The target is a cupin from unclassified Acidimicrobiia, possibly one domain of a larger protein.

Target sequence: MSGAMSKNPEIAGEKKDVPFATQFTVDMPSGSVTKGILQPGWKWSTHIKPMIGGELCQAPHFGVVIEGSLTILQDGVETICNAGDVLHATPGHDAWVNGNQTVVMYEFAQTNLFAHKK

Starting nanobody, numbered sequentially along the chain: QVQLVESGGGSVQAGGSLRLSCAASGSSIRGYYMGWYRQAPGKQRELVAAIFGETFTNYADFVKGRFTISRDNAKNTVYLQMNSLKPEDTAVYYCKADLVFFTLNPDEYRYWGQGTQVTVSS

Every structure and effect reported here is computed, not measured.

## Round 1: position 110

Owing to Arg110Tyr, the complex is predicted to weaken greatly relative to the starting design, which remains the template. In the binder's CDR3, Arg110 forms a salt bridge with target Asp27 and a hydrogen bond with target Ser32. Tyrosine loses both, instead packing against and hydrogen-bonding to target His116. The pose shifts, and binder Phe101 leaves target Trp42 and Ile48, suggesting that the arginine helps position the whole loop.

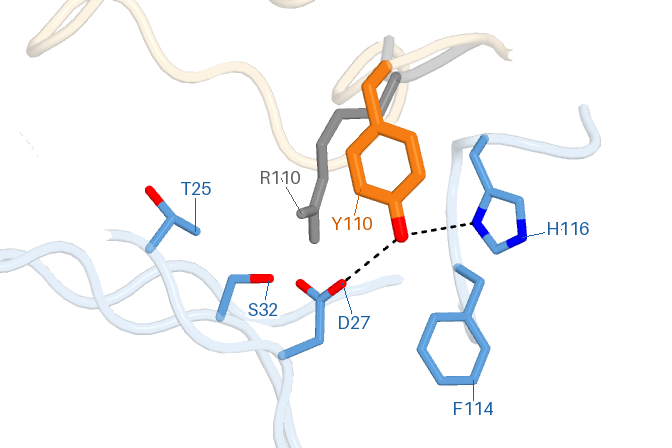
Arg110Tyr near target Asp27, Ser32 and His116, with the old side chain gray, the new one orange and target residues blue. Dashes in these pictures mark polar contacts in a single prediction; the text counts only contacts that most of the models share.

## Round 2: positions 56, 102 and 110

Phe56Leu+Phe102Tyr+Arg110Ile probably binds far more loosely than the template, with no reliable pose predicted. In the template, CDR2 Phe56 covers target Asp17, Val18 and Pro19, while CDR3 Phe102 rests on target Gln58, Ala59 and Pro60. Isoleucine cannot keep the salt bridge at 110, but the three effects cannot be separated.

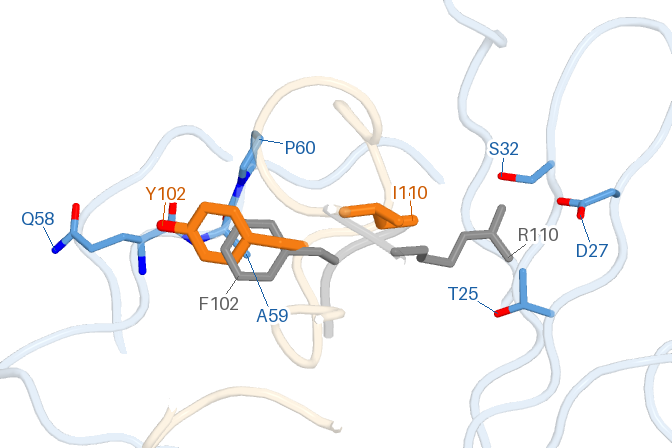
Phe102Tyr and Arg110Ile, with target Asp27, Ser32, Gln58, Ala59 and Pro60.

## Round 3: position 103

With Thr103Leu, the binder is predicted to hold the target less firmly. CDR3 Thr103 packs against target Val33, Thr34, Glu107, Phe108 and Ala109 and hydrogen-bonds to Thr34. Leucine finds no stable contact, and binder Leu99 loses its backbone hydrogen bond to target Lys16. The site appears to suit threonine's combination of compact shape and hydroxyl group.

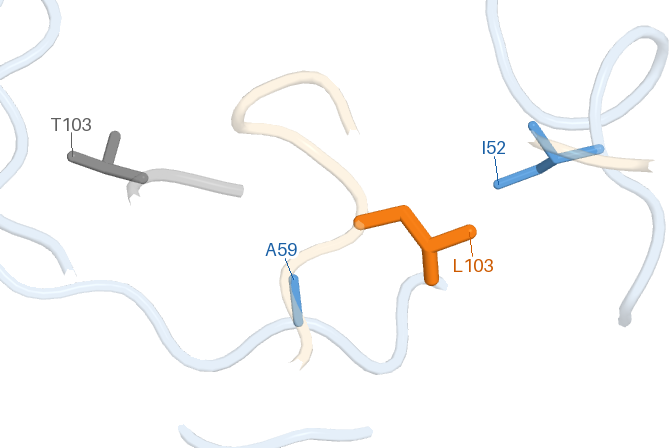
Thr103Leu near target Ile52 and Ala59, with the old binder laid onto the new pose.

## Round 4: position 98

Owing to Asp98Arg, the modelled complex weakens sharply and has no dependable pose. CDR3 Asp98 forms a salt bridge with target Lys16 but also lies near the like-charged target Glu14. Reversing the charge might have relieved that repulsion, yet it places a long, positive side chain beside the lysine. The Lys16 pairing seems to matter more.

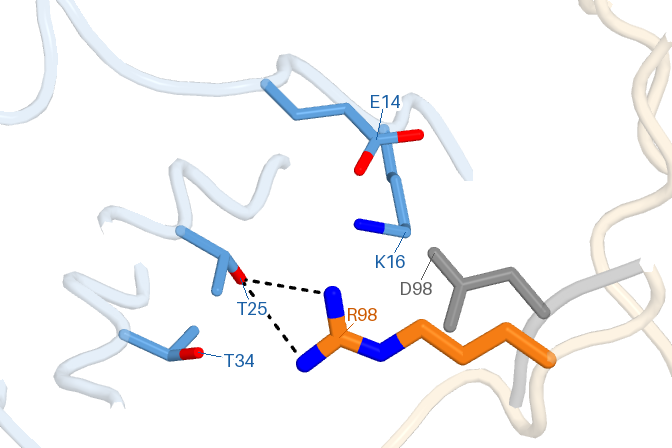
Asp98Arg, with target Glu14, Lys16, Thr25 and Thr34.

## Round 5: positions 33, 53 and 102

Tyr33Trp+Gly53Ser+Phe102Leu is expected to bind much more loosely than the template, and its placement is uncertain. In the template, CDR1 Tyr33 packs on target Lys16 and Val18 and hydrogen-bonds to the Asp17 backbone, while CDR2 Gly53 only grazes target Met51. Both positions gain bulk as binder position 102 loses its ring, and any of these changes could be responsible.

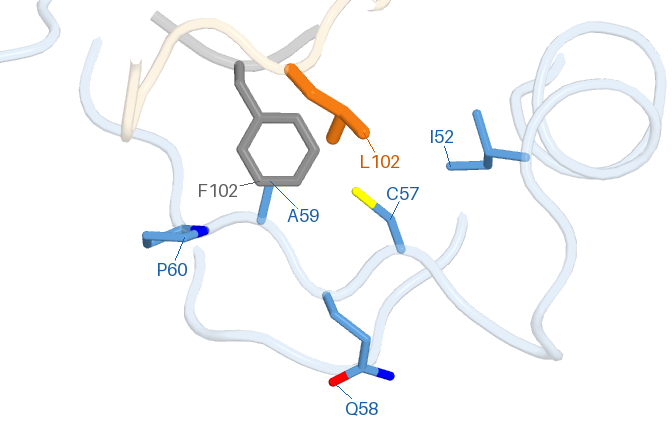
Phe102Leu, with target Ile52, Cys57, Gln58, Ala59 and Pro60.

## Round 6: position 53

With Gly53Leu, the binder's predicted hold is far weaker. Leucine turns the glancing contact with target Met51 into nonpolar packing. However, the neighbouring binder Phe52 loses its contacts with Ile48, Met51 and Ile52 on the target helix. A side chain at 53 apparently displaces more useful packing than it supplies.

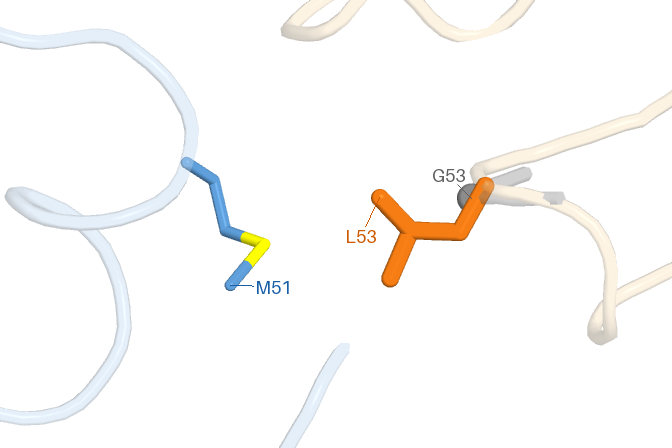
Gly53Leu beside target Met51, with the old binder laid onto the new pose.

## Round 7: positions 33, 52 and 102

Owing to Tyr33Arg+Phe52Leu+Phe102Leu, the complex is predicted to weaken. Binder Arg33 still packs on target Lys16, a like charge, but loses Val18 and the Asp17 hydrogen bond. Binder Leu52 keeps target Val18 and Met51 while giving up Pro19, Ile48 and Ile52. Binder Leu102 leaves the target loop around Pro60 and merely brushes Gln23, Thr25 and Thr34. All three sites lose contacts, so none can be singled out.

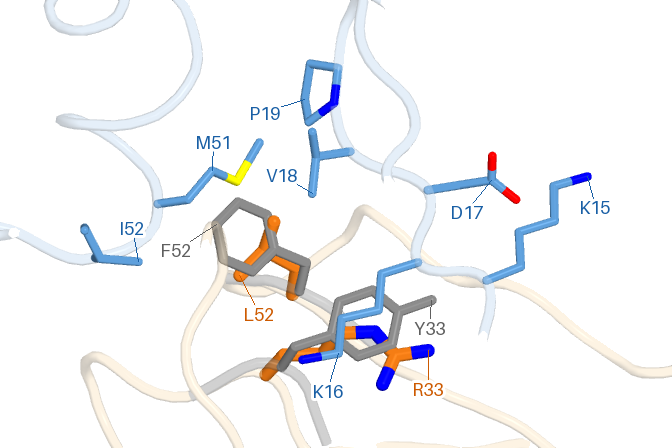
Phe52Leu and Tyr33Arg, with target Lys16, Asp17, Val18, Pro19, Met51 and Ile52.

## Round 8: positions 58, 104 and 110

Asn58Met+Leu104Tyr+Arg110Phe is probably far looser than the template and yields no trustworthy pose. CDR2 Asn58 hydrogen-bonds to the backbone of target Asp17, a role methionine is poorly equipped to fill. CDR3 Leu104 bonds to target Ser32 through its backbone, so the effect of a larger side chain is unclear. Removal of Arg110 may be enough to explain the result.

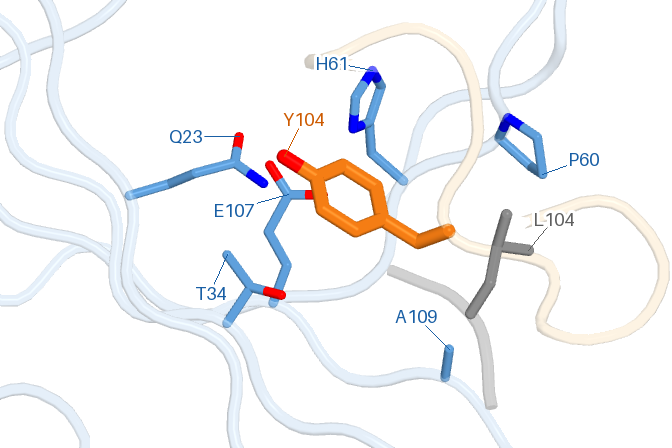
Leu104Tyr, with target Gln23, Thr34, Pro60, His61, Glu107 and Ala109.

## Round 9: position 53

With Gly53Gln, the binder is expected to grip much less firmly, and no clear pose emerges. Polar glutamine thus fares poorly beside target Met51, as nonpolar leucine does. This suggests that CDR2 needs glycine's small size or backbone flexibility here.

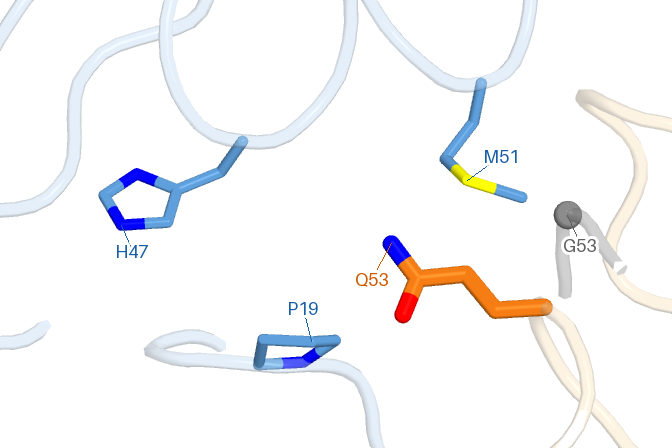
Gly53Gln, with target Pro19, His47 and Met51.

## Round 10: position 56

Owing to Phe56Trp, the modelled complex strengthens, and this variant becomes the template. Tryptophan keeps the packing on target Val18 and Pro19 and replaces packing on Asp17 with a hydrogen bond to its backbone. Binder Phe101 also gains contact with target Leu38. An aromatic ring with a hydrogen-bond donor plausibly suits this strand, which offers both nonpolar side chains and accessible backbone.

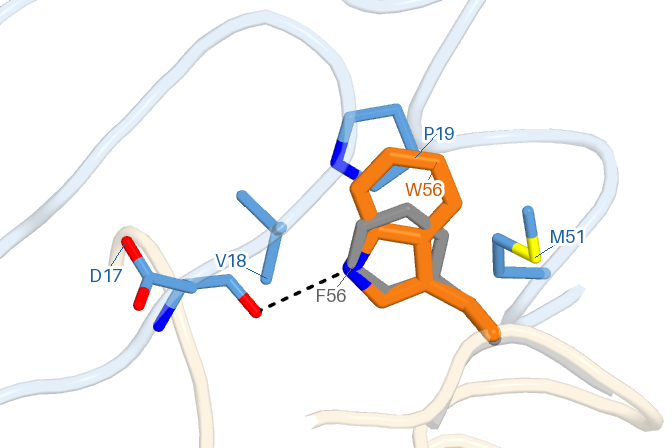
Phe56Trp, with target Asp17, Val18, Pro19 and Met51.

## Round 11: positions 52, 101 and 103

Phe52Gln+Phe101Leu+Thr103Asn likely binds far more loosely than the new template, with no reliable pose predicted. In the template, binder Phe101 packs among target Val18, Ala21, Gln23, Leu38, Trp42 and Ile48, a space leucine may underfill. Glutamine brings a polar group to the nonpolar patch facing binder position 52, and asparagine alters the shape that fits against target Thr34. Their individual costs are unresolved.

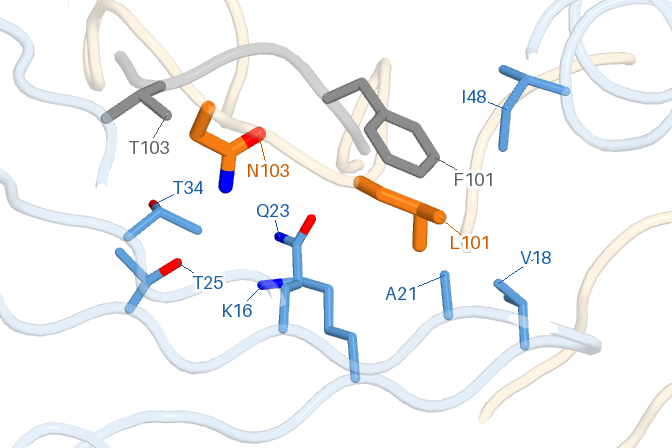
Phe101Leu and Thr103Asn, with target Val18, Ala21, Gln23, Thr34 and Ile48.

## Round 12: positions 30, 33 and 103

With Arg30Trp+Tyr33Arg+Thr103Tyr, the predicted hold is much weaker and the pose is undefined. CDR1 Arg30 has only marginal contact with the target's Ile52 and Gly53, so little direct interaction is at stake there. The other mutations remove the binder's ring from target Lys16 and Val18 and put a bulky one at the closely packed Thr103 site. Either could account for the loss.

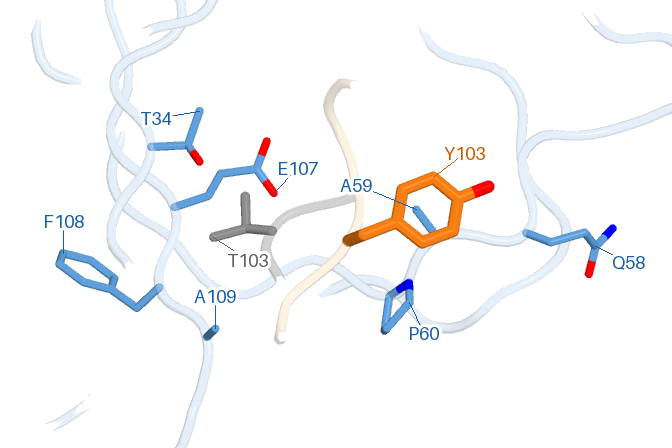
Thr103Tyr near target Thr34, Glu107, Phe108 and Ala109, with the variant laid onto the earlier design's pose.

## Round 13: positions 52, 56 and 104

Owing to Phe52Leu+Trp56Tyr+Leu104Ala, the complex is predicted to strengthen, and all three mutations enter the template. Binder Leu52 packs on target Val18, Met51 and Ile52. Binder Tyr56 retains target Val18 and Pro19, with its hydrogen bond now going to the Val18 backbone. Binder Ala104, like the leucine before it, only skims target Ser32 and Ala109.

Several packing contacts disappear, so the contacts do not readily explain the gain, and no single mutation can be credited. Phe52Leu, also present in round 7, is evidently acceptable in this combination.

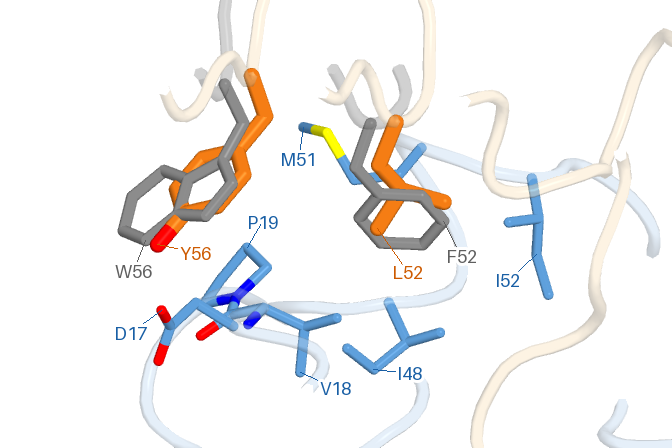
Phe52Leu and Trp56Tyr, with target Asp17, Val18, Pro19, Ile48, Met51 and Ile52.

## Round 14: positions 33, 103 and 105

Tyr33Ser+Thr103Val+Asn105Val is probably much looser than the template, and the prediction settles on no pose. Serine lacks the ring that covers target Lys16 and Val18. Valine resembles threonine in shape but cannot form its hydrogen bond to target Thr34, nor those from CDR3 Asn105 to target Thr111 and the Ser32 backbone. Lost polar contacts are a plausible cause, though not an isolated one.

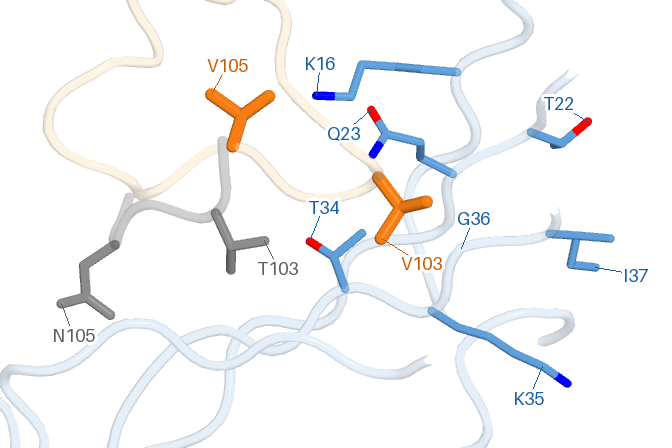
Thr103Val and Asn105Val near target Gln23, Thr34 and Lys35, with the variant laid onto the earlier design's pose.

## Round 15: positions 56, 105 and 108

With Tyr56Leu+Asn105Gln+Glu108Lys, the binder is predicted to hold far less firmly. Binder Leu56 packs on target Val18, Pro19 and Met51 but offers no side-chain hydrogen bond. The longer binder Gln105 loses both of asparagine's bonds and just reaches target Ala109. In CDR3, Lys108 makes no consistent contact, whereas Glu108 grazes target Thr111. Retained packing apparently does not offset these combined losses.

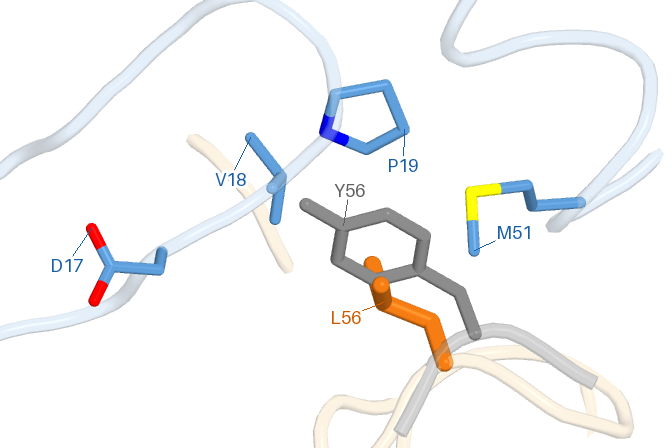
Tyr56Leu, with target Asp17, Val18, Pro19 and Met51.

## Round 16: position 110

Owing to Arg110His, the computed complex weakens greatly, and the template is retained. Histidine is shorter and mostly uncharged, and it keeps neither the salt bridge to target Asp27 nor the bond to Ser32. The salt bridge between binder Asp98 and target Lys16 also disappears. As in round 1, the disruption spreads along CDR3, consistent with an anchoring role for arginine.

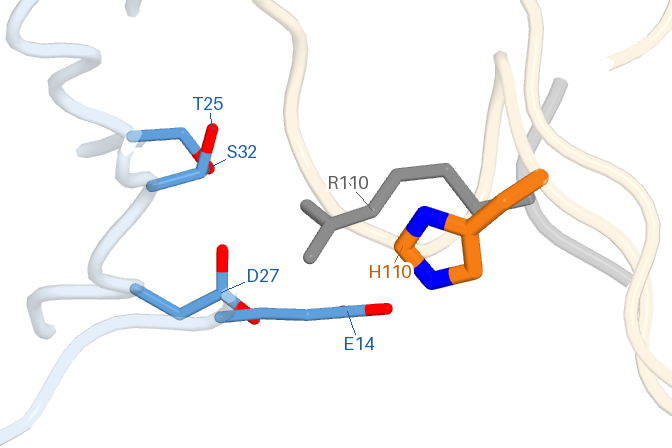
Arg110His, with target Glu14, Thr25, Asp27 and Ser32.

## Final design and target preferences

The best design comes from round 13 and carries Phe52Leu+Phe56Tyr+Leu104Ala relative to the start. It has a confidently modelled interface and is predicted to bind far better than the starting nanobody.

Final sequence: QVQLVESGGGSVQAGGSLRLSCAASGSSIRGYYMGWYRQAPGKQRELVAAILGETYTNYADFVKGRFTISRDNAKNTVYLQMNSLKPEDTAVYYCKADLVFFTANPDEYRYWGQGTQVTVSS

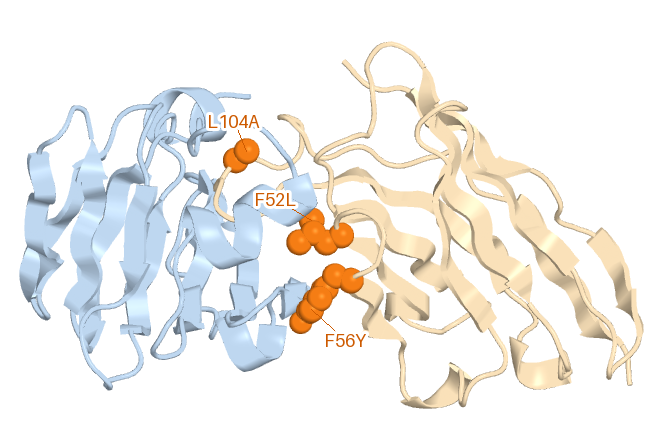
The final complex, with the target pale blue, the binder pale orange and side chains that differ from the start as orange spheres.

The predictions favor keeping the polar anchors of CDR3: Arg110 against target Asp27 and Ser32, Asp98 against target Lys16, and Thr103 against target Thr34. Single mutations support each. Binder Tyr37 and Lys96 also engage target Glu14 but are untested.

Along target Lys16 to Pro19, the models favor aromatic packing combined with hydrogen bonds to the backbone, supplied by binder Tyr33, Asn58 and a tryptophan or tyrosine at 56. Binder position 52 suits a nonpolar leucine or phenylalanine facing the target helix, while 104 can be small. Binder Phe101, Phe102 and Asn105 appear worth keeping, although they, like Tyr33 and Asn58, are changed only in combinations.

The predictions argue against adding a side chain at binder Gly53, reversing the charge at 98, enlarging Thr103, or trading Arg110 for a neutral residue.